Q: What is the target, and where does the binder sit?

A: It is a DUF427 domain-containing protein. The binder, a nanobody, is modelled against a patch of strands and loops that mixes aromatic, polar and charged residues. All structures and outcomes here are computed, not measured.

Q: The target sequence is: MSTGHRITIEQGTEHVRVVRDGQTIAESHSPLLLRETGCPVRYYLPPEDVRTELLTPSDTSTHCPFKGDASYWSLAGAPDLVWAYPTPKAEVAQVKDHFCFYDTEVVAA

The starting nanobody is: QVQLVESGGGLVQAEGSLRLSCLVSGLVDGLVLSGWYRQAPGKQREFVARIYSDGSTSYADSVRGRFTISKDNSKKTLYLQMGSLQPEDTAVYYCRLEGADDYWGQGTQVTVSS

In silico complex, binder last:
């Protein structure tokens, strides 16, 4: 039974963009907003909004007791800047196969 | 529950050195992506240094050559060695986990006097 730790996922409409070294890696108007106790909001992007040809799979994995196992990708020669939960726990099932980036820009309206 | 606690800040004269530490507790895995940020009075929080999972590093131009980030995965500790300090380096310094585990420390004050 988990108490005091809360995760919510909302379908967002924010315009978000991921830029590295002047290159746009991802851009979405449909981010999932993951809110978690003790964490800043994170934007999980649908794979169709991500230039996945720019991502290189990594052997790094981390475990969250609330979200499951994160898989990682490298970006522009820097390791582990991108992650996703391919088999998320039931409470966060919506995040499945969405990509999250180390730094995501919210574009002002 | 993950917590980040910075230490090692304080008052130092220009051209001096300080070493900041950030102890991470509650983290099951090693440090994957982590770094240091700072915020001077009246300014926005800015990136200082990052260390990647493979041990490689990147630095803001303003600190390159003067600051060195490092980590000890077995102790879950992040370090920032700051040398050749100038009054412009005066700020609250924050450590941050920047990966899937995204957390900020509460900060430690660094004050560099002329």
């Amino acid at each position: 039974m988990s108490t005091g730790h809360r995760i919510t996922i909302e379908q967002g409409t924010e315009h978000v963009r991921v830029v590295r070294d002047g290159q746009t890696i991802a851009e979405s108007h449909s981010p999932l907003l993951l809110r978690e106790t003790g964490c800043p909001v994170r934007y999980y992007l649908p794979p169709e909004d991500v230039r996945t040809e720019l991502l290189t799979p990594s052997d790094t994995s981390t475990h969250c007791p609330f979200k499951g196992d994160a898989s990682y990708w490298s970006l522009a020669g820097a390791p582990d800047l991108v992650w996703a939960y391919p088999t998320p726990k039931a409470e966060v099932a919506q995040v499945k196969d969405h990509f999250c980036f180390y730094d995501t820009e919210v574009v002002a309206a | 529950q993950v917590q980040l606690v910075e230490s090692g800040g304080g008052l130092v004269q220009a051209e001096g050195s300080l070493r900041l530490s950030c102890l991470v507790s509650g983290l099951v895995d090693g440090l994957v992506l982590s770094g240091w940020y700072r915020q001077a009075p009246g300014k926005q929080r800015e990136f200082v240094a990052r260390i990647y999972s493979d041990g490689s590093t990147s630095y803001a131009d303003s600190v390159r050559g003067r600051f060195t980030i490092s980590k000890d995965n077995s102790k879950k500790t992040l370090y920032l060695q700051m040398g050749s300090l100038q009054p412009e380096d005066t700020a609250v310094y924050y450590c941050r986990l920047e990966g899937a585990d995204d957390y900020w420390g509460q900060g430690t004050q660094v004050t560099v006097s002329s």

Numbering runs sequentially along each chain, not by an antibody scheme. Each step swaps binder residues in the best design so far and is compared with it. Is Arg50→Phe with Ser56→Asp expected to enhance or reduce affinity?

A: It is expected to reduce it greatly. In the binder's CDR2 loop, Arg50 rests against target Tyr102 and Ser56 grazes target Pro79. The variant has no reliable placement, so its new contacts are unknown.

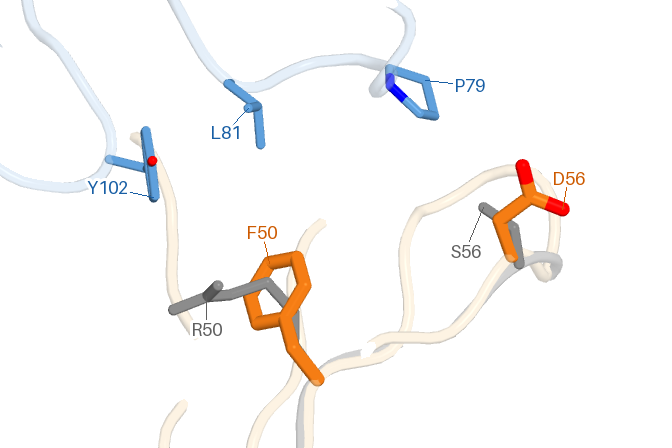
Arg50→Phe and Ser56→Asp overlaid on the earlier pose near target Pro79, Leu81 and Tyr102, with old side chains gray, new ones orange and target residues blue. Only one of the repeated predictions is pictured each time, with dashes for its possible hydrogen bonds; the text goes by what most predictions agree on, which may be fewer bonds.

Q: Does Tyr52→Arg with Ser53→Asn weaken or strengthen the grip?

A: It sharply weakens the predicted grip, leaving no convincing pose. Tyr52 lies against target Ala78, Pro79 and Leu81, while Ser53 hydrogen-bonds to target Asp80. Charged arginine may suit that nonpolar patch poorly.

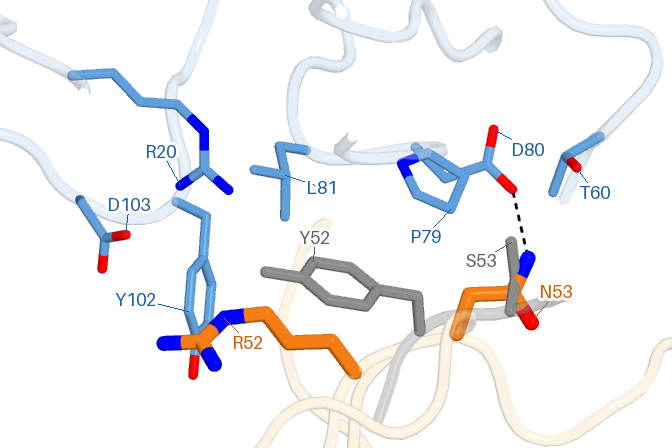
Tyr52→Arg and Ser53→Asn near target Pro79, Asp80 and Leu81.

Q: With Val32→Tyr and Tyr52→Trp, would binding suffer?

A: Yes, predicted binding suffers badly. Val32, in CDR1, nestles against target Thr60, Tyr72 and Asp80. Both swaps add bulk at existing contacts, so crowding may explain why the pose becomes uncertain.

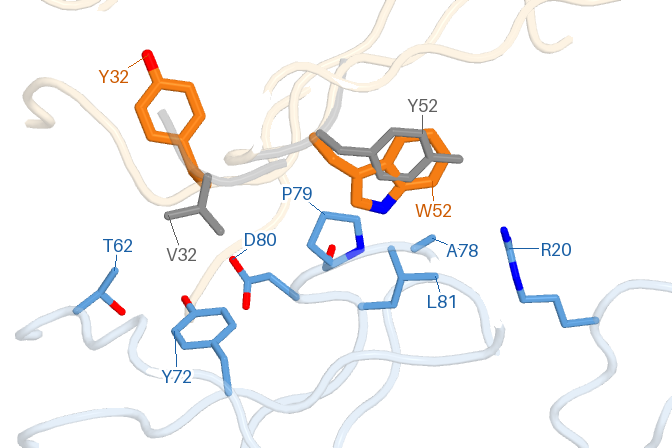
Val32→Tyr and Tyr52→Trp overlaid on the earlier pose near target Tyr72, Pro79 and Leu81.

Q: Does Gly99→Phe with Asp102→Asn impair binding?

A: Yes, modelled binding is severely impaired, with no dependable pose. In CDR3, Gly99 hydrogen-bonds through its backbone to target Arg42, with which binder Asp102 forms a salt bridge. A ring may not fit where glycine sits, though neither swap is isolated.

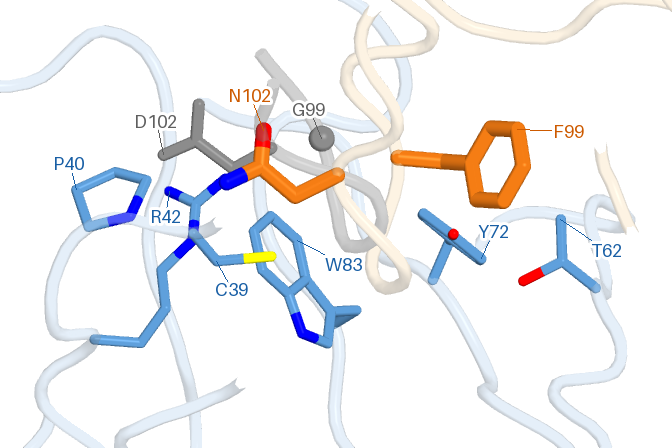
Gly99→Phe and Asp102→Asn near target Pro40, Arg42 and Trp83.

Q: Is Asp29→Phe with Tyr52→Phe harmful or helpful to the complex?

A: It is predicted to be very harmful. Asp29 touches target Thr62 and hydrogen-bonds to the target's His63 backbone, whereas Phe29 makes no lasting contact. Phe52 keeps only target Leu81. Binder Val32 and Leu33 also lose some packing, and new contacts elsewhere with target Tyr72 and Tyr102 apparently cannot compensate.

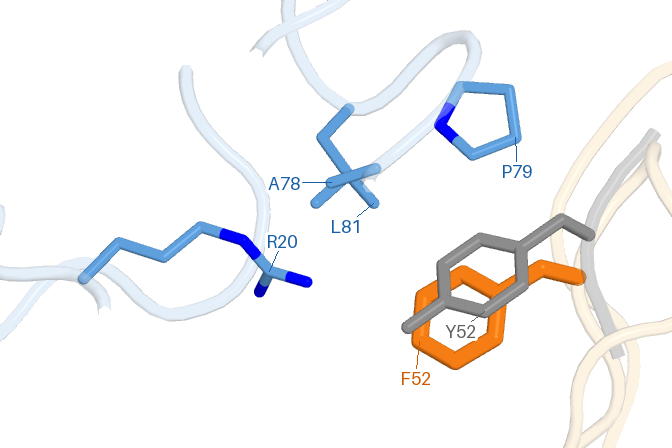
Tyr52→Phe near target Ala78, Pro79 and Leu81.

Q: How does the Ser53→Asn, Asp102→Asn variant bind compared with the best design so far?

A: It is predicted to bind more tightly, and both swaps carry forward. Asn53 keeps the hydrogen bond to target Asp80 and adds one to target Thr60. Asn102 gives up the salt bridge but stays against target Pro40 and Arg42, gaining a hydrogen bond to that proline's backbone. An amide can donate such a bond, while a carboxylate cannot. Either swap, or both, may be responsible.

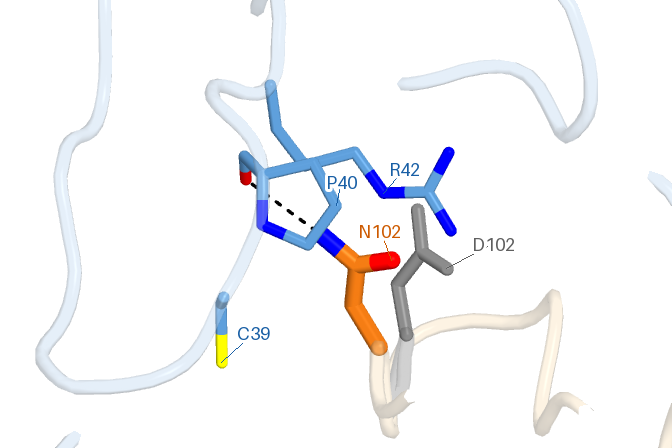
Asp102→Asn near target Cys39, Pro40 and Arg42.

Q: Is Asn53→Gln with Ala100→Val expected to raise or lower affinity?

A: It is expected to lower it steeply, and the placement becomes unreliable. Glutamine may overshoot the bonds Asn53 makes with target Thr60 and Asp80, or valine may crowd target Trp83, where Ala100 rests.

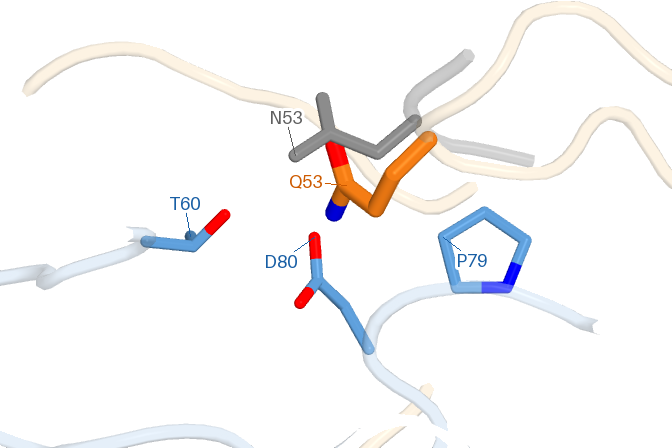
Asn53→Gln overlaid on the earlier pose near target Thr60, Pro79 and Asp80.

Q: Does Ala100→Leu alone loosen or tighten the grip?

A: It greatly loosens the modelled grip. Alanine's methyl group fits against target Trp83, but leucine yields no trustworthy pose. Both are nonpolar, which suggests that space is the limit.

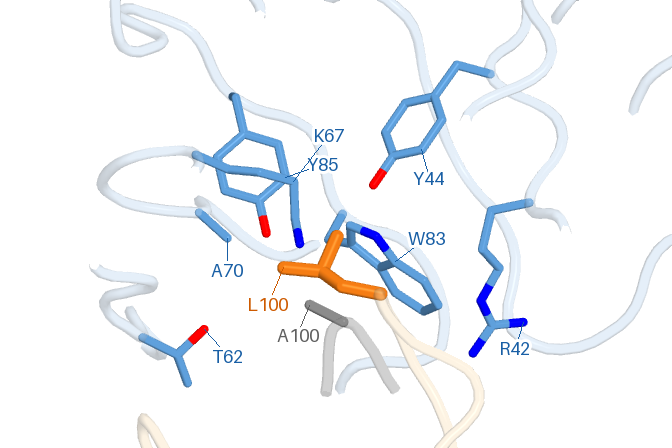
Ala100→Leu overlaid on the earlier pose near target Arg42, Trp83 and Tyr85.

Q: Would binding suffer with Tyr52→Lys?

A: Yes, heavily, according to the prediction. This swap alone unsettles the pose. A flexible, charged chain probably cannot replace the ring's broad contact with target Ala78, Pro79 and Leu81.

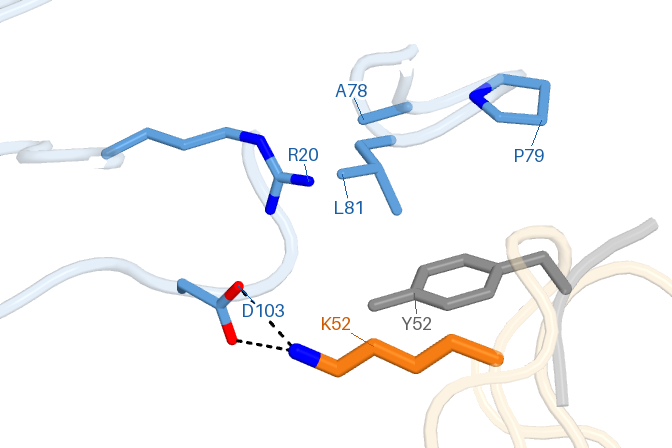
Tyr52→Lys near target Ala78, Pro79 and Leu81.

Q: Does Asp54→Tyr with Gly99→Thr impair binding?

A: Yes, computed binding falls sharply, and no clear pose emerges. Asp54 leans on target Pro79, and Gly99's backbone bonds to target Arg42. Branched threonine may distort that backbone, though tyrosine could also be responsible.

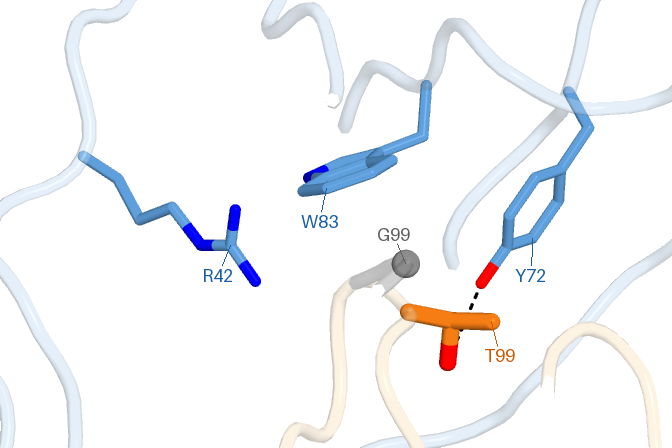
Gly99→Thr near target Arg42, Tyr72 and Trp83.

Q: Does Asp29→His with Arg50→Met harm or help the complex?

A: It does major predicted harm, leaving the placement unresolved. Asp29 meets target Thr62 and His63, and Arg50 meets target Tyr102. Both swaps replace a charged contact residue, and their effects cannot be separated.

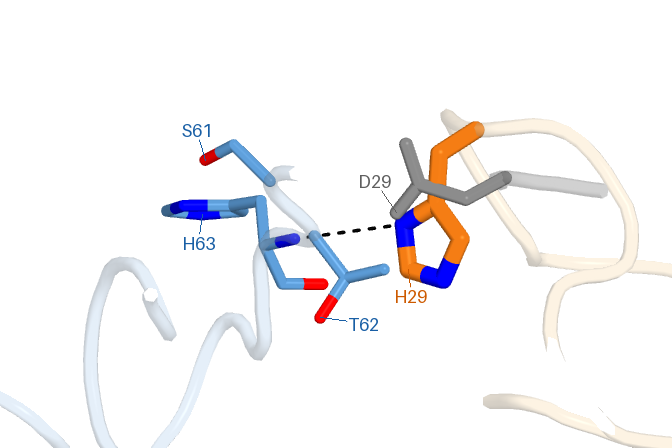
Asp29→His near target Ser61, Thr62 and His63.

Q: How does Leu33→Asp with Asn53→Arg compare with the best design so far?

A: It is expected to bind far more weakly, with no settled pose. Leu33 sits against target Leu81 and Tyr102, where burying a charge is probably costly. Arginine may also be too long to reproduce Asn53's hydrogen bonds.

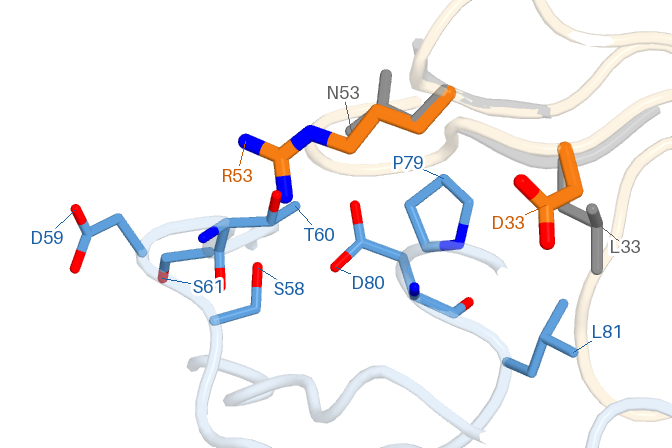
Leu33→Asp and Asn53→Arg overlaid on the earlier pose near target Thr60, Asp80 and Leu81.

Q: Should Ala100→Pro with Asn102→Asp enhance or reduce affinity?

A: A large reduction is expected, and the pose is uncertain. Proline may constrain the loop beside target Trp83, while restoring aspartate removes the amide that bonds to the target's Pro40 backbone.

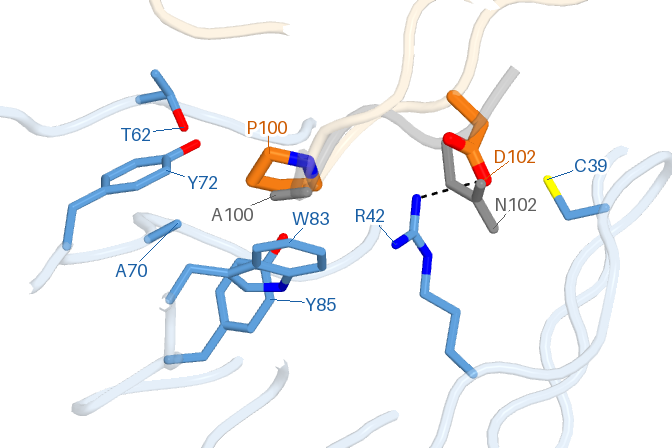
Ala100→Pro and Asn102→Asp near target Cys39, Arg42 and Trp83.

Q: Does Asn102→Val weaken or strengthen the hold?

A: It drastically weakens the predicted hold, leaving no reliable placement. Valine's side chain cannot hydrogen-bond to target Pro40 as asparagine does, or pair with target Arg42 as aspartate does, so polarity seems important here.

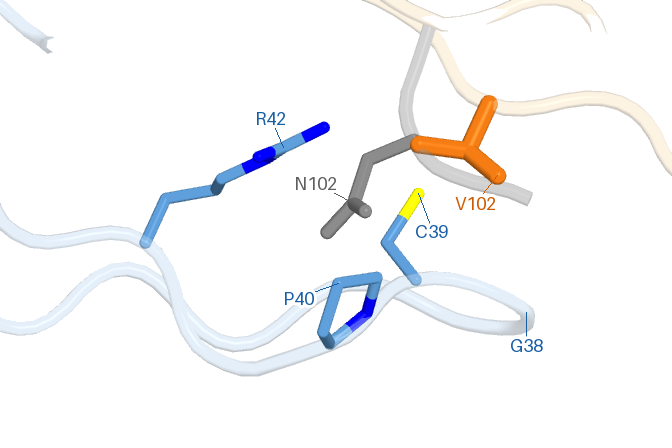
Asn102→Val near target Cys39, Pro40 and Arg42.

Q: Would Asp29→Ser with Asp54→Glu cost any binding?

A: Yes, predicted binding suffers, though less severely. Ser29 keeps target Thr62 but loses the bond to target His63, perhaps for lack of reach, and Glu54 only brushes target Pro79. Elsewhere, binder Val32 and Asn53 lose target Asp80, and binder Leu33 loses target Tyr102, while new contacts form with target Thr62 and Tyr72.

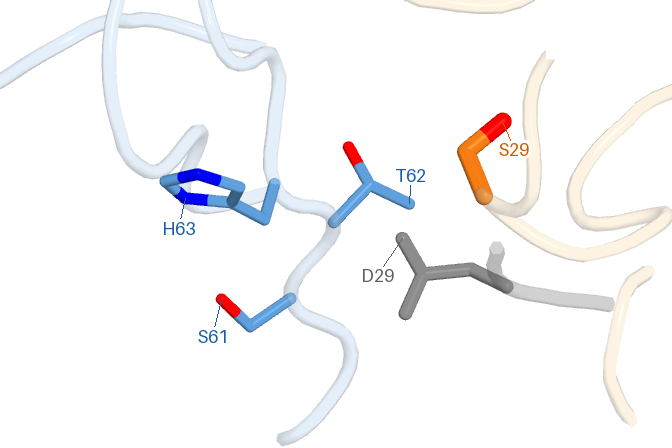
Asp29→Ser near target Ser61, Thr62 and His63.

Q: Is binding impaired by Leu33→Ile with Arg96→Tyr?

A: Yes, greatly in the prediction, which offers no firm pose. Replacing Arg96 removes a positive charge close to target Arg42, seemingly a relief. Tyrosine's bulk, or isoleucine's altered fit against target Leu81 and Tyr102, may outweigh that.

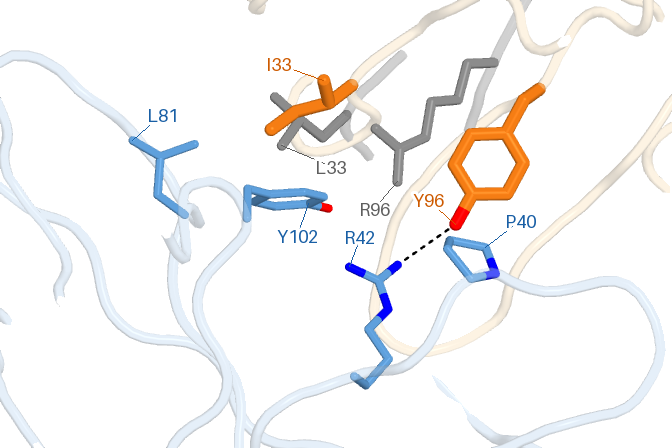
Leu33→Ile and Arg96→Tyr overlaid on the earlier pose near target Arg42, Leu81 and Tyr102.

Q: Is Tyr103→Leu harmful or helpful?

A: It is predicted to be helpful, and it carries forward. Tyr103 rests on target Cys39, whereas Leu103 only skims target Gly38 and Cys39. These contacts do not explain the gain.

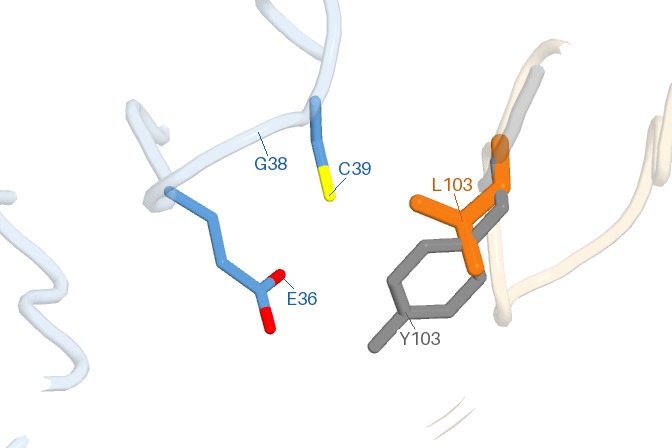
Tyr103→Leu near target Glu36, Gly38 and Cys39.

Q: Which design is best overall?

A: The one carrying Ser53→Asn, Asp102→Asn and Tyr103→Leu: QVQLVESGGGLVQAEGSLRLSCLVSGLVDGLVLSGWYRQAPGKQREFVARIYNDGSTSYADSVRGRFTISKDNSKKTLYLQMGSLQPEDTAVYYCRLEGADNLWGQGTQVTVSS

Its predicted binding is far better than the starting design's. The confidently modelled interface also has binder Asn53 against target Pro79 and binder framework residue Trp104 against target Pro40.

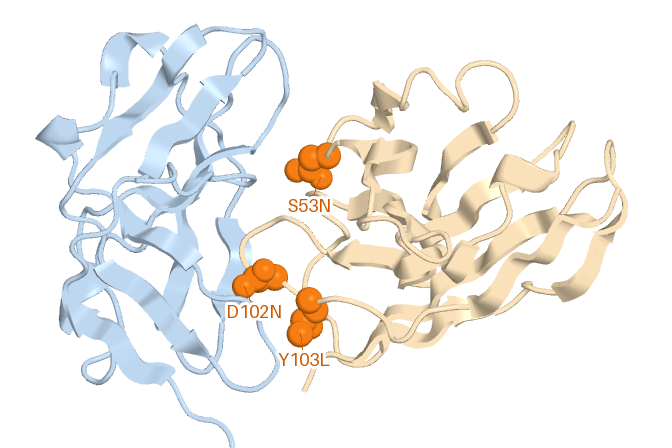
The whole final complex, with the target pale blue, the binder pale orange and side chains that differ from the start as orange spheres.

Q: What does this target want from a binder?

A: The predictions favor compact hydrogen-bonding side chains: Asp29 for the target's His63 backbone, Asn53 for target Thr60 and Asp80, and Asn102 for the target's Pro40 backbone. For packing, they favor binder Tyr52 and Leu33 around target Leu81, Val32 against target Tyr72, and Arg50 against target Tyr102. In CDR3, they favor small Gly99 and Ala100 beside target Arg42 and Trp83, and leucine over tyrosine at 103.

The clearest things to avoid in the binder are lysine at 52, leucine at 100 and valine at 102, each unfavorable alone. Bulk at 32 or 99 and charge at 33 also look risky, but that evidence, like the case for Asp29, Arg50 and Asn53, comes only from paired swaps.